# Redesigning a minibinder for an almond lipid-transfer protein

Non-specific lipid-transfer protein 3 is a small, helical protein from almond (Prunus dulcis). The site in question is a largely nonpolar patch formed by its helices and a neighboring loop.

Target sequence: KAMAAVSCGQVVNNLTPCINYVANGGALNPSCCTGVRSLYSLAQTTADRQSICNCLKQAVNGIPYTNANAGLAAGLPGKCGVNIPYKISPSTDCKSIK

Starting minibinder, 76 residues: DAERFLHGVARFAVRVGLKEVSEEDPELGERYLRLYERFKDSMEKMVLMMEIYVKFLKSGETVEELVEAMERELSQ

Co-folded model of the target and the binder:
Amino acid sequence: KAMAAVSCGQVVNNLTPCINYVANGGALNPSCCTGVRSLYSLAQTTADRQSICNCLKQAVNGIPYTNANAGLAAGLPGKCGVNIPYKISPSTDCKSIK
Amino acid sequence: DAERFLHGVARFAVRVGLKEVSEEDPELGERYLRLYERFKDSMEKMVLMMEIYVKFLKSGETVEELVEAMERELSQ
Repeated sequence: KAMAAVSCGQVVNNLTPCINYVANGGALNPSCCTGVRSLYSLAQTTADRQSICNCLKQAVNGIPYTNANAGLAAGLPGKCGVNIPYKISPSTDCKSIK
Repeated sequence: DAERFLHGVARFAVRVGLKEVSEEDPELGERYLRLYERFKDSMEKMVLMMEIYVKFLKSGETVEELVEAMERELSQ
């Protein structure tokens, strides 16, 4: 991304409270949902949503991102009251996100 | 497993911080990079660096203060 849309720093800042939940399951830290909702609100343009997608794709690249991790991550927007209809994986096509 | 997942995400977050610090002040970026390269294989140290970076993002601290805090905390 060449211009000042949502940055990976903003993604890290908002989603760090979610990491343990996606890694292990269990209790969902309320700060995680605050961060999810904040990113959802920041994502005002297609470019913003694609930037977040690319950042998350980079975050999971090269690590053992299991089906269990992916399932927890996929369920997280719904648990936090937002609709994000795609999965985060190394193979996600961020350019297809509107 | 969960531990390798957390380590990988922590390293990613730390690299995001490295990019930002290096863009603002290349000398501070080099100090940050040395910490990353020294400790990148320690999950505990990478999580600590990630936590310091996230605290910096929520604060009014300077990038110099960030790097100094990392140097201080990782030398213990």

The binder's first helix lay across target residues including Val12, Ile19, Ala23 and Ile63, while its third helix reached target Asn13 and Thr16. Each round mutated the best design so far, called the parent. All structures and binding effects here were computed, and none has been tested experimentally.

## Round 1: Val14→Ala, Ile52→Leu

Neither binder residue had a steady contact with the target. The variant was predicted to be a weaker binder, and the parent stayed.

The new side chains made no steady contact either. Elsewhere, binder Leu6 gained packing, while binder Ala13 and Tyr53 lost target Val12. The helices may have shifted, but the contacts offer no direct explanation.

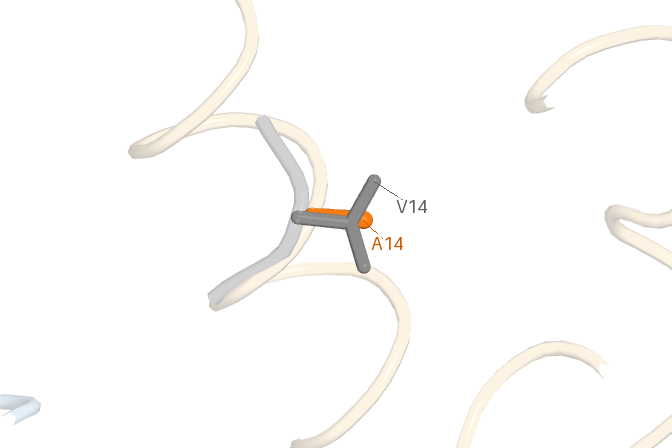
Val14→Ala, with the old side chain gray and the new one orange; target residues, blue in close-ups, are too distant to appear here. The close-ups each come from a single predicted structure, whose polar contacts are dashed; some don't hold up in repeat predictions, and the text doesn't count them.

## Round 2: Ala2→Tyr, Phe5→Ile, Ala13→Ile, Val16→Phe

In the binder's first helix, Phe5 nestled among target Val22, Ala23, Ile63, Tyr65 and Asn69. Binder Ala2, Ala13 and Val16 touched target Ala23, Val12 and Cys8, respectively. With these mutations, predicted binding appeared greatly diminished, and they were dropped.

The binder could not be placed reliably. Enlarging three small contact residues may have crowded the interface.

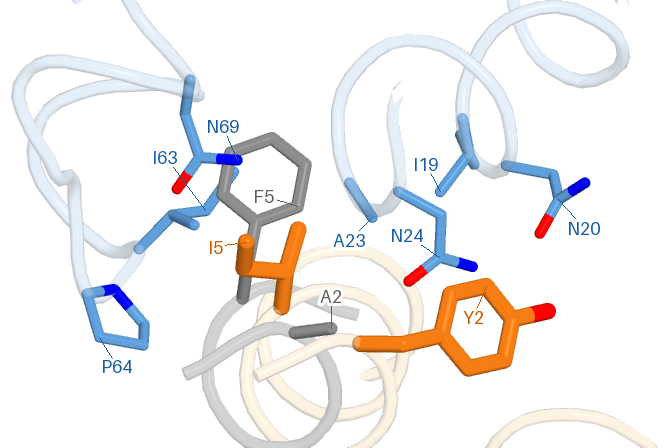
Phe5→Ile and Ala2→Tyr, with target Ile19, Ala23, Ile63 and Asn69.

## Round 3: Asp1→Tyr, Phe5→Val, Phe12→Ser, Tyr53→Ser

Binder Asp1 had no steady partner, and Phe5 occupied its patch around target Ile63. Binder Phe12 rested on target Cys55, Gln58 and Ala59, and binder Tyr53 on target Val12. The prediction was severely impaired binding, so the parent remained.

No trustworthy arrangement emerged. Removing three aromatic rings probably sacrificed too much nonpolar packing.

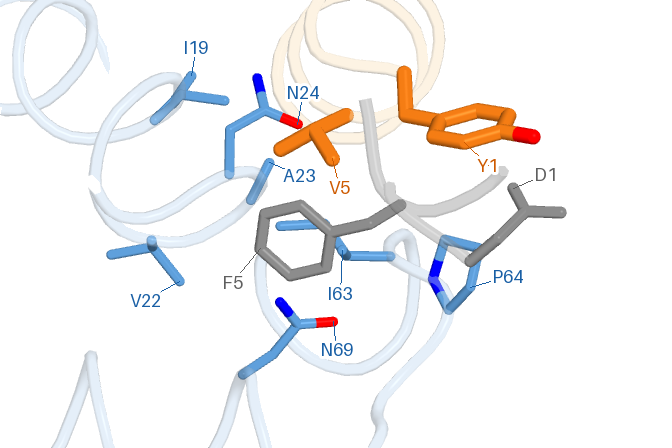
Phe5→Val and Asp1→Tyr, with target Val22, Ala23, Ile63 and Asn69.

## Round 4: Arg4→Trp, Phe12→Trp, Met50→Ser

Binder Arg4 touched target Pro64, Phe12 sat by target Cys55, and Met50, in the third helix, covered target Thr16 and Ile19. The computed outcome was essentially no change, and the parent was retained.

Trp4 kept the proline contact, Trp12 traded target Gln58 for Val12 and Ile63, and Ser50 lost touch. The larger ring at position 12 may have offset the missing methionine.

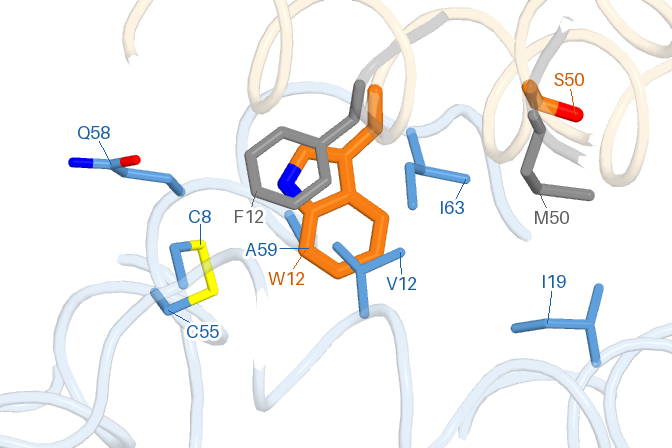
Phe12→Trp and Met50→Ser, with target Val12, Ile19, Cys55, Ala59 and Ile63.

## Round 5: Met43→Phe, Lys58→Gln, Ser75→Phe

Of these binder residues, only Lys58 in the third helix engaged the target, hydrogen bonding to Asn13 and its backbone. The variant was predicted to be a stronger binder and became the parent.

Binder Gln58 still bonded to target Asn13, though not to its backbone, and neither phenylalanine made steady contact. Binder Leu6 gained target Ile19 and Ala23, while Arg4 lost target Pro64. A neutral amide may suit asparagine without the cost of partly burying a charge, but the phenylalanines could also have helped indirectly.

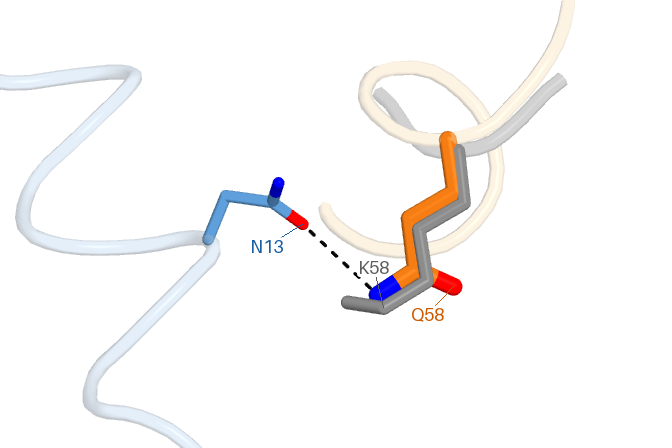
Lys58→Gln, with target Asn13.

## Round 6: Leu6→Ile, Tyr53→Phe

Binder Leu6 lay against target Ile19 and Ala23, while Tyr53 only grazed target Gly9 and Val12. With both mutations, modelled binding appeared enhanced, and they were carried forward.

Ile6 kept the same partners, and Phe53 had no steady contact. The contacts do not explain the gain, although a branch nearer the backbone or the loss of a hydroxyl might have improved the fit.

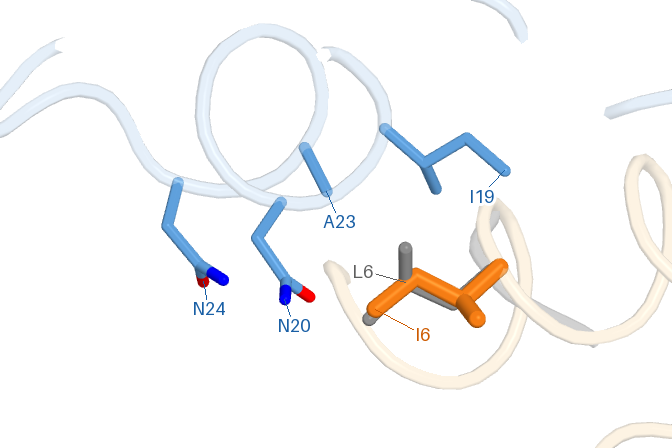
Leu6→Ile, with target Ile19, Asn20, Ala23 and Asn24.

## Round 7: Glu51→Ala, Glu61→Gln

These binder glutamates, in the third helix and a loop, lacked steady target contacts. The prediction was roughly unaltered binding, and the parent stayed.

The replacements also remained off the interface, despite added packing elsewhere against target Cys8 and Val12. Removing these two charges apparently mattered little.

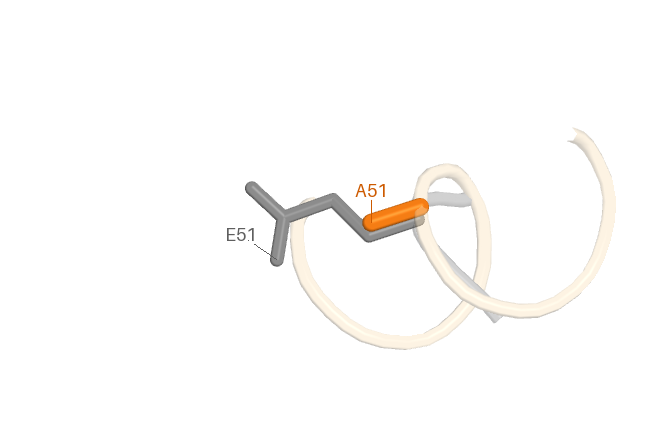
Glu51→Ala, with no target residue close enough to draw.

## Round 8: Val14→Ala, Arg34→Ala, Glu51→Ala, Glu61→Gln

The same pair returned with mutations in the binder's first and second helices, all at positions without steady target contact. The expected outcome was no appreciable change, and the set was not kept.

None of the new residues joined the interface. Binder Val9 and Phe12 gained packing, while Ala13 lost target Val12, possibly an even trade.

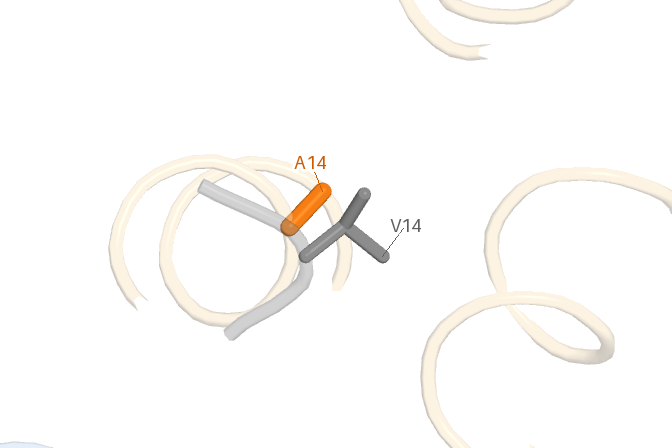
Val14→Ala, with no target residue in range.

## Round 9: Ala2→Phe, Glu20→Ser, Leu57→Gln

Binder Ala2 touched target Ala23, Glu20 brushed target Gly9, and Leu57 lay against target Gly9 and Asn13. This variant was predicted to be a far weaker binder and was discarded.

Its placement was too uncertain to assign contacts. A polar residue at position 57 may have undermined the third helix's packing, though the other mutations could share the blame.

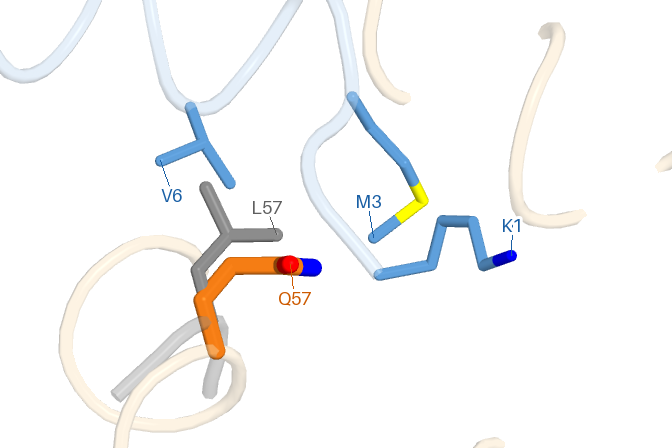
Leu57→Gln, with the old binder overlaid on the new pose beside target Lys1, Met3 and Val6.

## Round 10: Ala2→Pro, Ile6→Ala, Met50→Tyr, Leu57→Ile

Binder Ala2 and Ile6 shared target Ala23, and Ile6 and Met50 shared target Ile19. Met50 also touched target Thr16, and Leu57 met target Gly9 and Asn13. With these mutations, computed binding appeared diminished, so the parent stood.

Pro2 added target Asn24, Tyr50 hydrogen bonded to target Thr16, and Ile57 kept leucine's partners. Ala6, however, lost its contacts, and binder Val54 lost target Thr16. The lost packing may have outweighed the new bond.

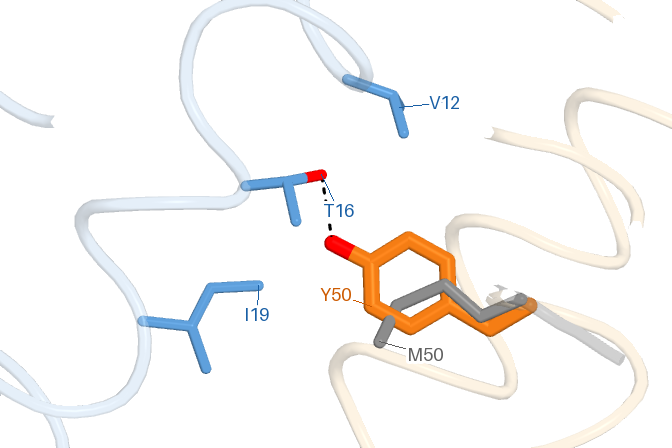
Met50→Tyr, with target Val12, Thr16 and Ile19.

## Round 11: Phe5→Asn, Ile6→Ala, Gly8→Phe, Val9→Ile

Along the binder's first helix, Phe5 filled its broad patch, Ile6 and Val9 met target Ile19, and Gly8 skimmed target Ile63. The prediction was sharply impaired binding, and the set was rejected.

Asn5 retained only target Ile63 and Asn69, while Ala6 kept its partners. Phe8 reached target Ile63 and Pro64, and Ile9 moved from target Ile19 to Ile63. New backbone hydrogen bonds at the binder's N-terminus apparently could not compensate for the rearranged packing.

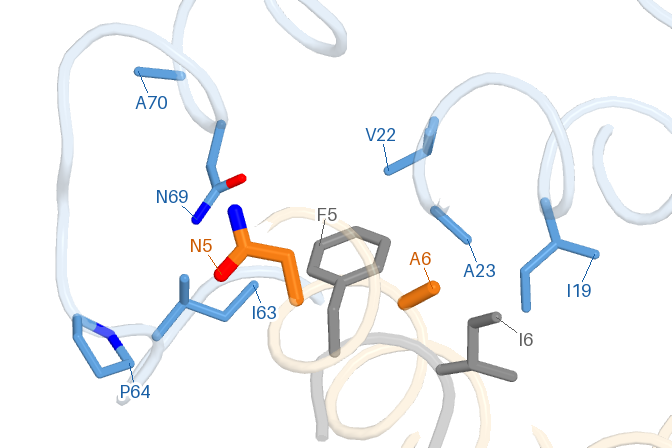
Phe5→Asn and Ile6→Ala, with target Ile19, Ala23, Ile63 and Asn69.

## Round 12: Ala2→Trp, Phe5→Thr, Met50→His, Gln58→Asn

Binder Ala2 and Phe5 both touched target Ala23, Met50 covered target Thr16 and Ile19, and binder Gln58 bonded to target Asn13. The modelled outcome was about the same binding, leaving the parent in place.

Thr5 touched only target Ala23, but Trp2 reached target Asn24, His50 hydrogen bonded to target Thr16, and Asn58 preserved the Asn13 bond. Phe5 was thus replaceable here, perhaps because the other mutations compensated.

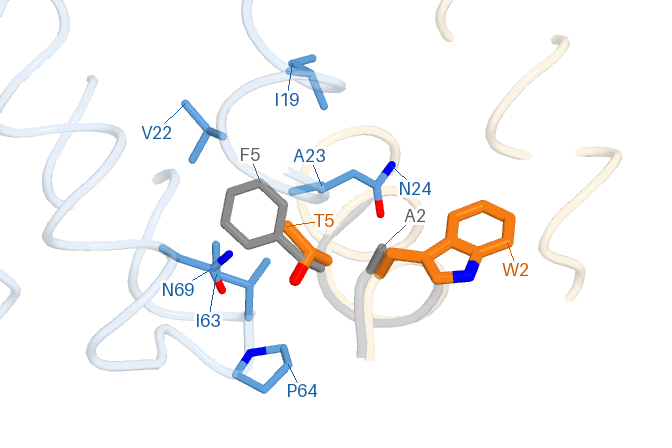
Phe5→Thr and Ala2→Trp, with target Val22, Ala23, Asn24 and Ile63.

## Round 13: Phe5→Gly, Val16→Tyr, Met50→Leu, Gln58→Ser

Binder Phe5 and Val16 touched opposite ends of the site, around target Ala23 and Cys8. Binder Met50 and Gln58 held the contacts just described. The variant was predicted to bind far more weakly and was dropped.

No dependable pose was found. Glycine removes side-chain packing and tends to loosen helices, while serine may be too short to reach target Asn13, but neither effect was isolated.

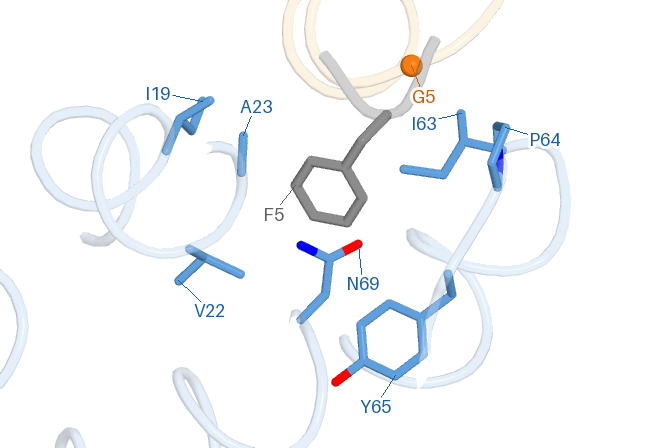
Phe5→Gly, with target Val22, Ala23, Ile63, Tyr65 and Asn69.

## Round 14: Arg34→Ala, Glu51→Ala, Ile52→Leu, Glu61→Gln

None of these binder residues steadily touched the target. With the mutations, predicted binding appeared slightly enhanced, and all four were kept.

The replacements stayed off the interface, but binder Val9 gained target Ile63, and Phe12 gained target Cys8 and Ile63. Round 8 had shown the same gains while losing binder Ala13's contact, so keeping it may have helped. Ile52→Leu had also featured in round 1's decline, so it cannot be called helpful by itself.

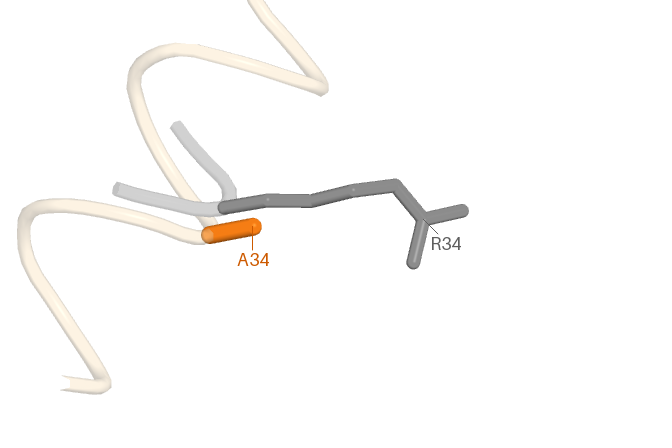
Arg34→Ala, with no target residue near enough to show.

## The final design

The best design came from round 14 and combined its mutations with those of rounds 5 and 6. It was predicted to bind far better than the start, with a confidently modelled interface.

Final sequence: DAERFIHGVARFAVRVGLKEVSEEDPELGERYLALYERFKDSFEKMVLMMALFVKFLQSGQTVEELVEAMERELFQ

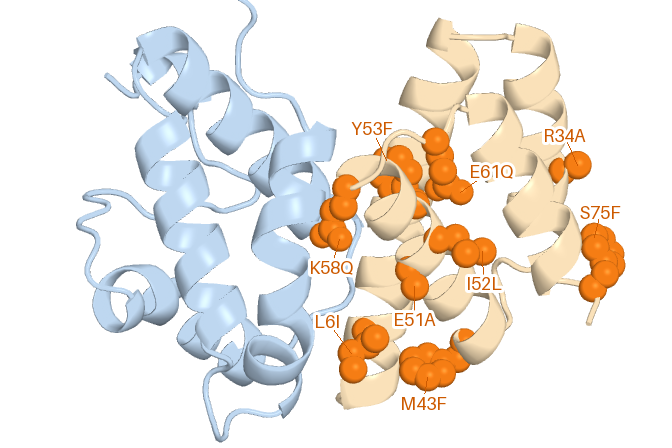
The final complex, with the target pale blue, the binder pale orange and side chains that differ from the start as orange spheres.

## What this target wants

The predictions favor a nonpolar face on the binder's first helix. That means phenylalanine at position 5 between target Ala23 and Ile63, an aromatic ring at 12 beside target Cys55, and branched aliphatic residues at 6 and 9 over target Ile19. Compact Ala2, Ala13 and Val16 complete the face. On the binder's third helix, they favor nonpolar Val54 and Leu57, plus an amide at 58 to hydrogen bond with target Asn13. Position 50 seemed more tolerant.

Because mutations came in groups, the warnings are tentative. The predictions argue against aromatics at binder position 16, alanine at 6, glutamine at 57, and stripping several interface rings at once. Replacing Phe5 was also risky, accompanying a large predicted loss in every case but one.